User: The site on this target is chemically mixed. Helix faces show small apolar residues next to lysines, asparagines and glutamines, and the loops beside them carry several acids around one aromatic ring. A binder has to bury greasy side chains here and still answer the charges. The target is the tRNA threonylcarbamoyladenosine biosynthesis protein TsaE from Rhodobacterales, possibly a single domain of it, and the binder is a nanobody.
Target sequence: MANSRTVQFDSPEQTAIYAAKLANNLAAEDIILLNGNVGAGKSYFCRALIQSVLQFEEDIPSPTFTLVQQYDTEIGELWHADLYRLSDPSEVIELGLLDAIESATILIEWPDQITDFLPNSALNINISASGHETRVFHFSWTNKKWDEKLPGHE
Starting nanobody: QVQLQESGGGLVQPGGSLTLSCAASGYTELILGIGWFRQAPGKENEGVAAINVFRGSTTYADSVKGRFTISRDNAKDTVYLRMNSLKPEDTAIYYCASKILDYRTITSKTYWGQGTQVTVSS

Predicted structure:
């Protein structure tokens, strides 16, 4: 059965807190797909999530030009992909993104070109702006694991 | 802006106990983790114990495992280090450290307290 939830965050702080709570429930084989217009907050959410579980202080660069960045985190291996500039799905396949599913948590911005290659267990997030600092997150999933992994809005 | 204040240090006999506390204040950022480090005279800084504020998971140095317990008061942003069965080699300045996320820049930094002296001596 398909499930969905819509959450409004009225500030960047609320978004970052939610990202940190979610991050700490993630594990290998967890995939999060992020959609939304440029500037909606996909990269902000991903960077907050990653920073909350990093073992070492480091900058989290956007992977827009490199396609994929890999991190060793307190929750295991994490891959962050930004496919905005992807010209051919084979580029991410050659980088091993699909092979990493079994061993890593994976965050994918702009997933449309490769959605057909991904398991149905992924969490889908659509982000839209509703004001200067207000963001609306629409979460959707079919795998029951997300019933427990998604934090309450609070 | 961020201030960490340790308390609870002092002089204790071998086999005794102390509880250190660390209170975080003056911040607008998100606390990710809090830990204790110590430095004995002439030695390098050593990690002692840490707690992740979201998972609640704890880690300990081998030298203190089974004797020290770290815990957090979720309501007060205060972390405690309960030290039991203290030995002379536990004598050190104990520092609280906190990993904090700045939600505006999405960067994390480690902030340190001023330290509190623990002396284990007969």
């Amino acid at each position: 059965m398909a499930n969905s939830r819509t959450v409004q965050f009225d500030s960047p702080e609320q978004t970052a807190i939610y990202a940190a709570k979610l991050a700490n429930n993630l594990a290998a084989e967890d995939i999060i797909l992020l959609n939304g217009n440029v500037g909606a907050g996909k990269s902000y959410f991903c960077r907050a999530l990653i920073q909350s579980v990093l073992q070492f202080e480091e900058d989290i660069p956007s992977p827009t030009f490199t396609l994929v960045q890999q991190y060793d985190t307190e929750i295991g291996e994490l891959w962050h992909a930004d496919l905005y500039r992807l010209s051919d799905p084979s580029e991410v396949i050659e980088l091993g993104l699909l092979d990493a599913i079994e061993s890593a948590t994976i965050l994918i911005e702009w997933p449309d070109q490769i959605t057909d290659f991904l398991p149905n267990s992924a969490l889908n997030i659509n982000i839209s702006a509703s004001g200067h600092e207000t963001r609306v997150f629409h979460f959707s999933w079919t795998n029951k694991k997300w019933d427990e992994k998604l934090p309450g809005h609070e | 802006q961020v201030q960490l204040q340790e308390s609870g240090g002092g002089l204790v006999q071998p086999g005794g106990s102390l509880t250190l506390s660390c209170a975080a204040s003056g911040y607008t950022e998100l606390i990710l983790g809090i830990g204790w480090f110590r430095q004995a005279p002439g030695k390098e800084n050593e990690g002692v114990a840490a707690i992740n504020v979201f998972r609640g998971s704890t880690t300990y140095a081998d030298s203190v495992k089974g004797r020290f317990t770290i815990s957090r008061d979720n309501a007060k942003d205060t972390v405690y280090l309960r030290m039991n069965s203290l030995k002379p080699e536990d004598t050190a300045i104990y520092y609280c450290a906190s990993k904090i996320l700045d939600y505006r820049t999405i960067t994390s930094k480690t902030y340190w307290g001023q330290g509190t002296q623990v002396t284990v001596s007969s």
What holds the starting design in place?

Reply: Structures and outcomes alike are computed here; none of them has been measured. Numbering runs sequentially along each chain, not by an antibody scheme. In the modelled complex, the binder's CDR1 places Leu30 on target Ile17 and Leu32 on Ser52. In CDR2, Phe54 lies over Ala20, Lys21 and Asn24, while Asn52 and Arg55 reach Glu74, the arginine through a salt bridge. CDR3 contributes most: Leu101 covers Gln51, Tyr103 sits on Pro12 and Glu13, Arg104 pairs with Glu133, Ile106 nestles among Tyr44, Arg47, Ala48 and Gln51, and Lys99 and Ser108 add hydrogen bonds to the backbone of Leu54 and to Gln51. This design is the first parent.

User: Take Arg55Tyr+Thr110Arg, one substitution in CDR2 and one in CDR3. How does that variant compare with the parent?

Reply: The calculation neither favors nor disfavors it, so the parent stays. Arg55 gives up its salt bridge with Glu74; Tyr55 instead contacts Lys21, Asn24 and Asn25, with hydrogen bonds to Asn25 and the backbone of Lys21. At 110, where threonine made no lasting contact, the arginine's backbone bonds to Glu57. The binder's Lys99 now forms a salt bridge with Glu74, which may offset the charge pairing lost at 55.

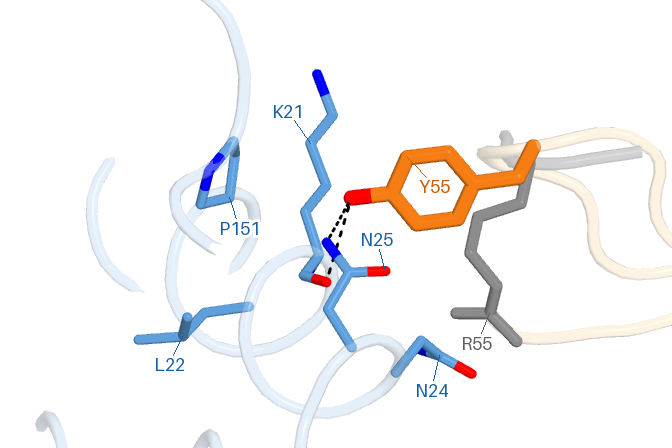
Arg55Tyr beside target residues Lys21, Leu22, Asn24, Asn25 and Pro151, with the old side chain in gray, the new one in orange and the target's residues in blue. Here and below, any dashes link polar atoms that lie close in one sampled model; only those that persist from model to model count as bonds in the text.

User: What about Ile34Leu+Ile106Val, in CDR1 and CDR3?

Reply: This variant is favored by the calculation and becomes the parent. Residue 34 has no lasting target contact before or after. Val106 keeps Tyr44, Arg47 and Ala48 but no longer packs against Gln51, which its backbone now hydrogen-bonds instead; the backbone of Ser108 gains a bond to Gln51 too. The smaller valine may simply fit this pocket better, though the two substitutions were not separated.

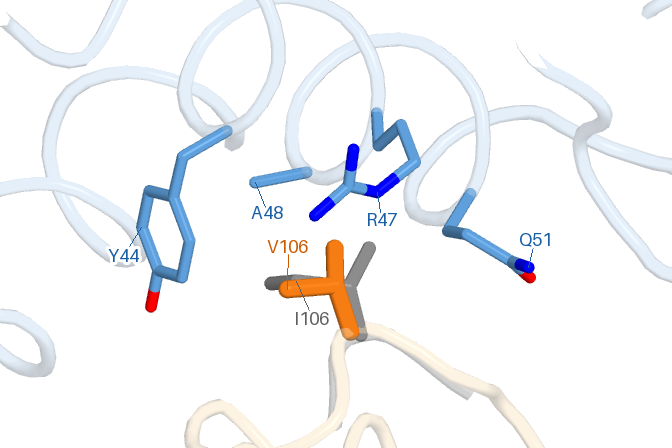
Ile106Val beside target residues Tyr44, Arg47, Ala48 and Gln51.

User: Now Leu32Pro+Thr110Asn. Leu32 is the CDR1 residue on Ser52, and in the current parent Thr110 hydrogen-bonds Glu57 through both backbone and side chain.

Reply: It is strongly disfavored, and the parent is unchanged. The prediction does not settle on a reliable placement, so there are no new contacts to read. Proline restricts the backbone and is smaller than leucine, which could upset CDR1, but the asparagine changed at the same time and the blame can't be assigned.

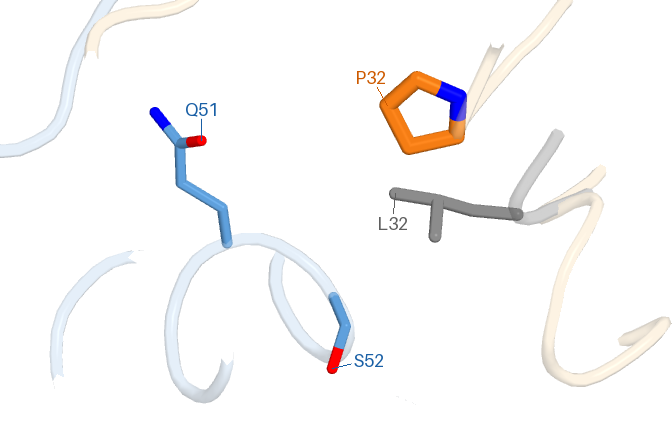
Leu32Pro beside target residues Gln51 and Ser52.

User: Consider Thr107Arg alone, in CDR3, where the threonine only grazes Gln51.

Reply: The result is a near tie with the parent, which is kept. Arg107 forms salt bridges with Glu57 and Asp59, as its positive charge would suggest in this acidic loop. In exchange, two backbone hydrogen bonds vanish, from Val106 to Gln51 and from Thr110 to Glu57. Those losses may cancel the gain.

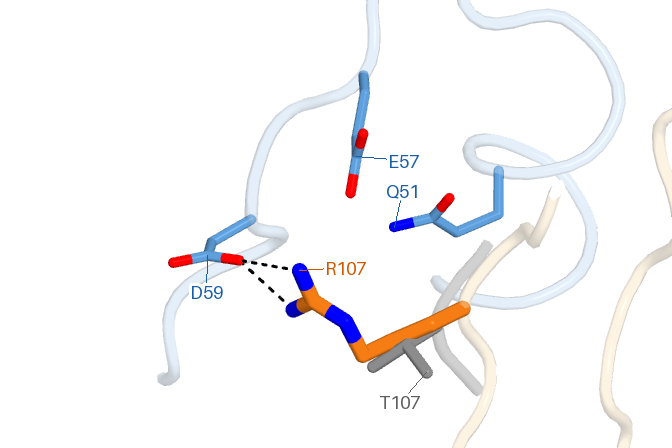
Thr107Arg beside target residues Gln51, Glu57 and Asp59.

User: And Leu101Lys, also alone? That leucine rests on Gln51 from CDR3.

Reply: It is expected to be a much weaker binder, so Leu101 remains in the parent. No dependable pose emerges with the lysine. Since nothing else changed, the loss belongs to this substitution. A likely reason is that a charged side chain pays a price for being buried where an apolar one sat comfortably.

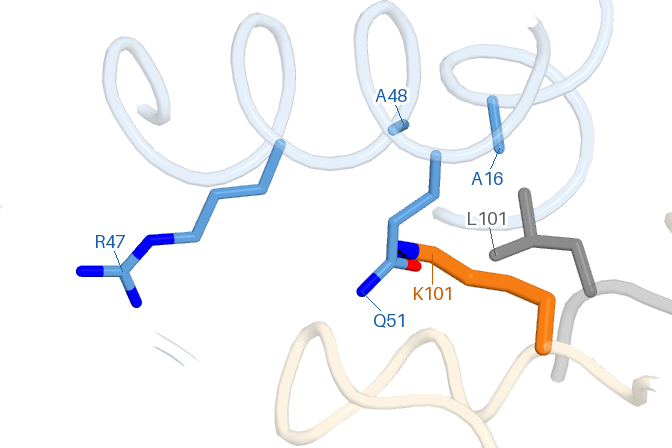
Leu101Lys beside target residues Ala16, Arg47, Ala48 and Gln51.

User: Next is Gly33Met+Thr110Ile. Gly33, in CDR1, has no lasting contact, while Thr110 holds its hydrogen bonds to Glu57.

Reply: The calculation favors this variant, and both substitutions enter the parent. Met33 and Ile110 each settle against target Phe56, and the whole pose shifts. Framework residue Phe37 now meets Phe56 as well, Leu30 gains Ala16 and Leu32 gains Gln51. The costs are the Glu57 bonds of Thr110, a bond from Arg55 to Asn24, one from Lys99 to the Leu54 backbone, and Phe54's contact with Asn24. Surrounding an aromatic ring with apolar side chains probably outweighs them, although the pair was tested only together.

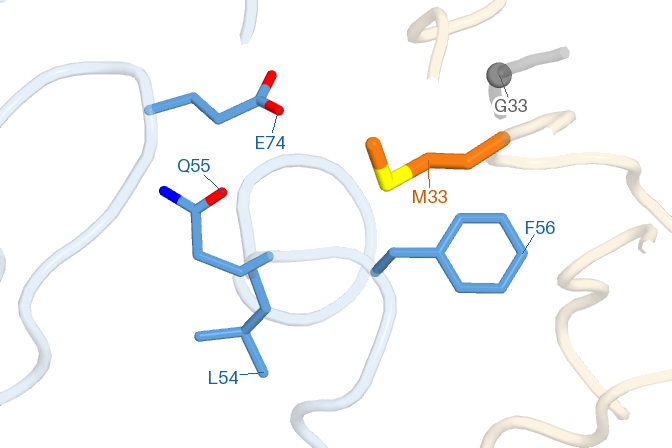
Gly33Met beside target residues Leu54, Gln55, Phe56 and Glu74.

User: How does Leu30Val+Ser57His fare? Leu30 sits on Ala16 and Ile17, and Ser57, in CDR2, hydrogen-bonds Glu74.

Reply: Badly: it is strongly disfavored, and the parent stands. Val30 keeps Ile17 but trades Ala16 for Glu13. His57 packs against Glu74 without the hydrogen bond. Elsewhere, Tyr103 loses its backbone bond to Tyr44, Val106 loses Ala48, and Phe54 moves from Lys21 toward Ile17. The shorter valine may fill the space beside the helix less well, but this variant can't say which substitution does the harm.

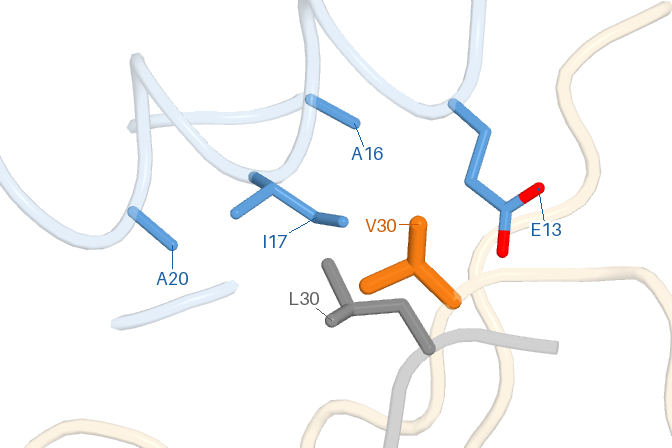
Leu30Val beside target residues Glu13, Ala16, Ile17 and Ala20.

User: Then try position 57 by itself, with Ser57Phe.

Reply: There is no real change in the prediction, and the parent keeps its serine. Phe57 lies against Glu74 but can't hydrogen-bond it through its side chain. The backbone of Arg55 picks up a bond to Asn24. Arg55 still supplies a positive charge for Glu74 in the parent, which may be why losing the serine's bond costs so little.

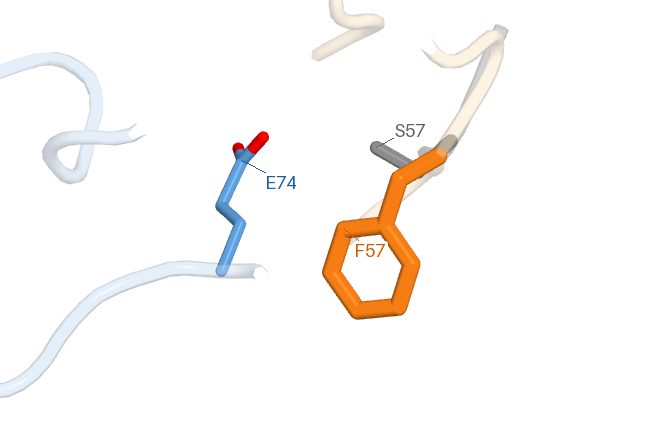
Ser57Phe beside target residue Glu74.

User: Consider Arg55Lys+Lys99Tyr. In this parent, Arg55 pairs with Glu74 and bonds to the Asn24 backbone, while Lys99 packs against Phe56 and bonds to the backbone of Gln55, Phe56 and Glu58.

Reply: The variant is expected to be a far weaker binder, and neither substitution is kept. The model finds no trustworthy pose, so both sets of contacts are left without a visible replacement. Lysine at 55 at least preserves the charge, whereas tyrosine at 99 removes a positive charge from beside an acidic loop. That makes 99 a plausible culprit, not a proven one.

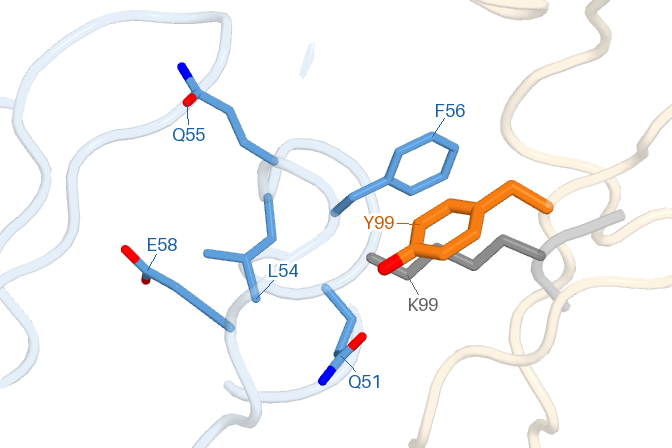
Lys99Tyr beside target residues Gln51, Leu54, Gln55, Phe56 and Glu58.

User: Thr107Arg again, now that the parent carries Met33 and Ile110. The threonine here just brushes Arg47, Gln51 and Asp59.

Reply: This time it is favored by the calculation, and Arg107 joins the parent. The arginine packs against Asp59, forms a salt bridge with it and hydrogen-bonds the backbone of Ile60. Opposite charges explain the attraction in both attempts. What differs is the setting: no neighboring contact is lost now, which may be why the same substitution pays off here and not earlier.

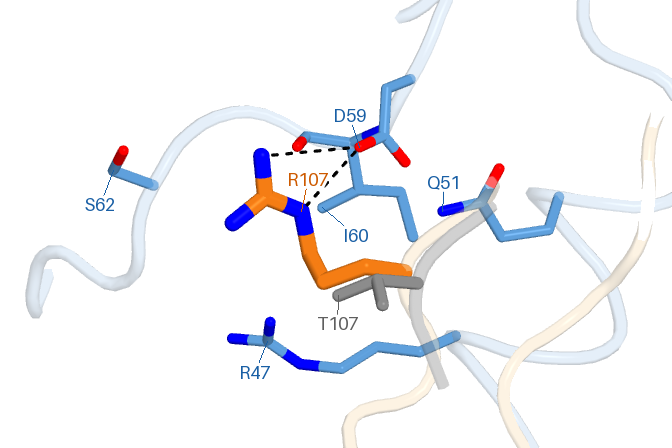
Thr107Arg beside target residues Arg47, Gln51, Asp59, Ile60 and Ser62.

User: What happens with Ile31Leu+Leu34Trp in CDR1? Ile31 makes no lasting contact, and Leu34 touches Phe56 only lightly.

Reply: The calculation strongly disfavors it, and the parent is retained. Neither Leu31 nor Trp34 gains a lasting contact. Around them, Phe37 loses both Phe56 and Glu57, and Leu32 loses Gln51, despite new contacts from Phe54, Lys99 and Ser108. Tryptophan is much bulkier than leucine and may push its neighbors off Phe56, but the paired Ile31Leu leaves that unproven.

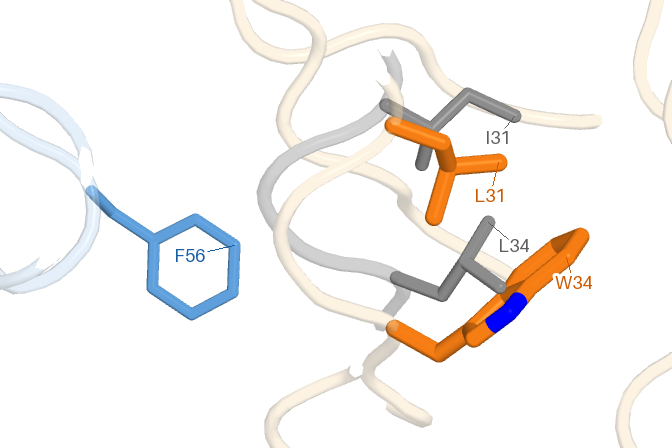
Ile31Leu+Leu34Trp beside target residue Phe56.

User: And Arg55Gly+Ser57Arg? That removes one CDR2 arginine and places another two residues along.

Reply: It is expected to be a stronger binder and becomes the parent. Gly55 hardly meets Asn24, so the old salt bridge to Glu74 and the bond to the Asn24 backbone are gone. Arg57 takes over, packing against Glu74, forming a salt bridge with it and hydrogen-bonding Asn24. Met33 also gains Glu74, and Ile110 gains Glu57. Glu74 still gets its positive partner, now from 57; the prediction credits the pair, not either half.

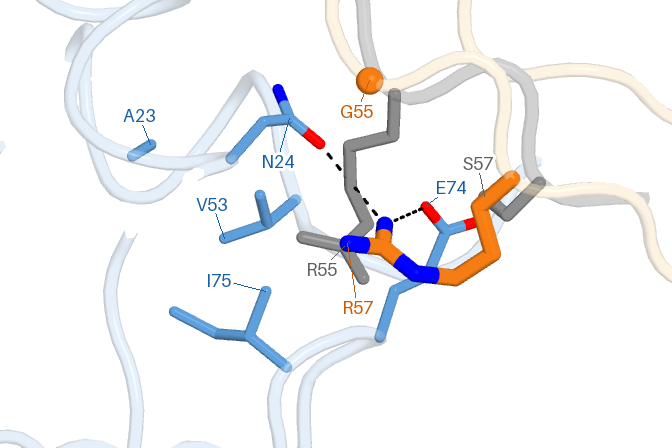
Arg55Gly+Ser57Arg beside target residues Ala23, Asn24, Val53, Glu74 and Ile75.

User: How about Leu30Arg+Ile110Tyr?

Reply: It is strongly disfavored, so Leu30 and Ile110 stay in the parent. Arg30 loses Ala16 and Ile17 and finds nothing lasting instead. Tyr110 still covers Phe56 and Glu57, yet nearby Ala97 loses Phe56 and Arg107 no longer packs against Asp59. Lys99 also swaps the Glu58 backbone for those of Gln51 and Leu54. A charged side chain is a poor match for the apolar pair at 30, which may be the larger problem, but the tyrosine isn't cleared.

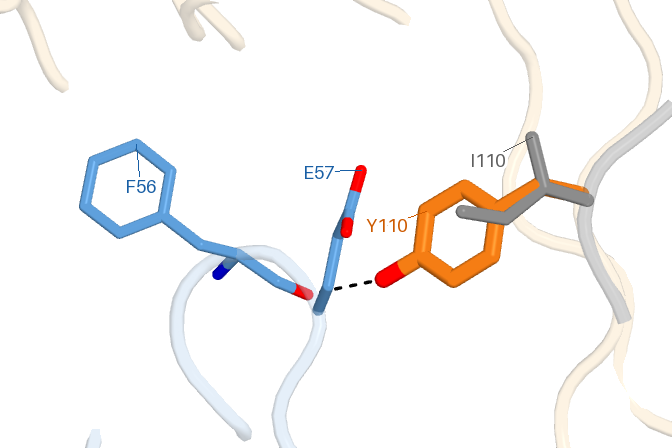
Ile110Tyr beside target residues Phe56 and Glu57.

User: Take Leu32Tyr+Gly55Lys, one in CDR1 and one in CDR2.

Reply: This variant is predicted to bind much more weakly, and the parent does not change. That is surprising from the contacts. Tyr32 keeps Gln51 and Ser52, Lys55 packs against Asn24 and hydrogen-bonds Asn25, and Tyr103 gains Ala16. The only recorded loss is Ile110's contact with Glu57. The contacts don't account for so large a drop.

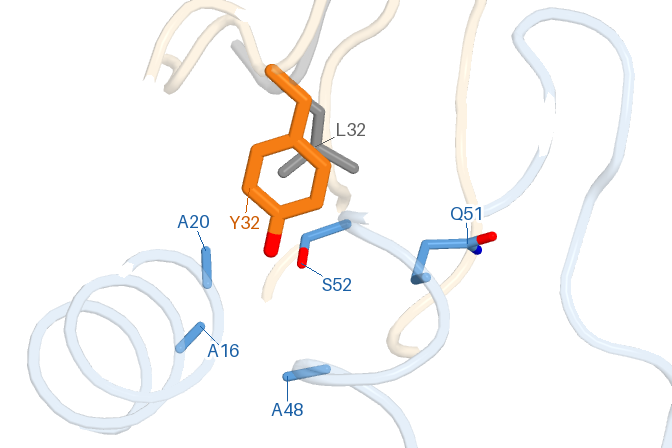
Leu32Tyr beside target residues Ala16, Ala20, Ala48, Gln51 and Ser52.

User: And two tyrosines in CDR3, Leu101Tyr+Ser108Tyr? Ser108 currently packs against Gln51 and hydrogen-bonds Asp59 through backbone and side chain.

Reply: It is strongly disfavored, and the parent holds. The new side chains touch more of the target: Tyr101 reaches Ala16, Ala48 and Gln51, and Tyr108 covers Gln51, Glu57, Glu58 and Asp59 and bonds to the Glu57 backbone. But the Asp59 bonds of Ser108 disappear, Arg107 stops packing against Asp59 while bonding to Ser62, Leu30 loses Ala16 and Val106 loses Ala48. Two bulky rings may be displacing a well-fitted loop; which one matters more is unknown.

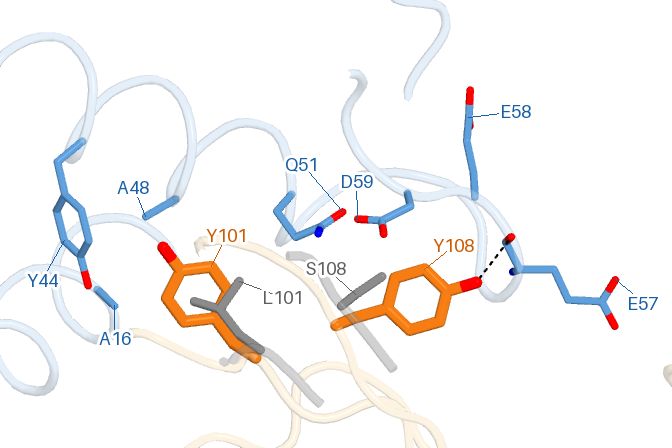
Leu101Tyr+Ser108Tyr beside target residues Ala16, Tyr44, Ala48, Gln51, Glu57, Glu58 and Asp59.

User: What of Gly55Lys+Ala97Ser? Ala97 is the small CDR3 residue against Phe56.

Reply: The calculation strongly disfavors this one too, leaving the parent as it was. Lys55 again gains Asn24 and Asn25, but Ser97 loses Phe56, as do Met33 and Phe37, and Leu32 loses Gln51. New contacts from Phe54, Lys99 and Tyr103 do not compensate. A polar hydroxyl may suit the surroundings of Phe56 less well than alanine's methyl, though the lysine came along with it.

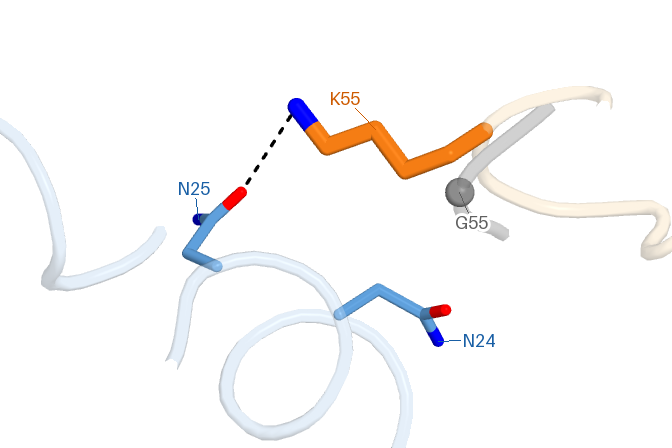
Gly55Lys beside target residues Asn24 and Asn25.

User: Which design stands as the best overall, then?

Reply: The parent that emerged from Arg55Gly+Ser57Arg. Relative to the start it carries Gly33Met, Ile34Leu, Arg55Gly, Ser57Arg, Ile106Val, Thr107Arg and Thr110Ile, and it is expected to be a far stronger binder than the starting design, with a confidently predicted interface.
Final nanobody: QVQLQESGGGLVQPGGSLTLSCAASGYTELILMLGWFRQAPGKENEGVAAINVFGGRTTYADSVKGRFTISRDNAKDTVYLRMNSLKPEDTAIYYCASKILDYRTVRSKIYWGQGTQVTVSS

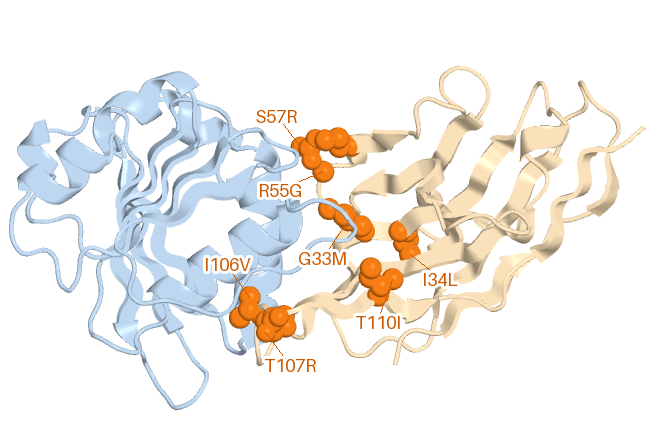
The whole final complex, target in pale blue and binder in pale orange, with the side chains that differ from the start as orange spheres.

User: What does this target want from a binder?

Reply: The predictions favor an apolar cluster around target Phe56, ringed by well-placed positive charges. Met33, Phe37, Ala97 and Ile110 form the cluster, so apolar side chains belong there, small at 97. Leu30 and Leu32 cover the helix residues and Ser52; every replacement tried at either fared far worse, always alongside another substitution. Leu101 should stay apolar: lysine fails there on its own, and tyrosine fails in a pair. Valine suits 106, in the pocket of Tyr44, Arg47 and Ala48.

For the acids, the calculation favors arginine at 107 for Asp59, provided the neighboring contacts survive, and arginine at 57 for Glu74, tested with glycine at 55. Lys99 is best kept for the loop backbone and Phe56, and Ser108 for Asp59, though their replacements were tested only in pairs. Lysine at 55 is best avoided: it appears in three strongly disfavored variants, never alone. Be wary, too, of bulky aromatics at 34, 101 and 108. Several disfavored variants gain contacts, so a new contact is worth little if it disturbs the packing around Phe56 or the hold on Asp59.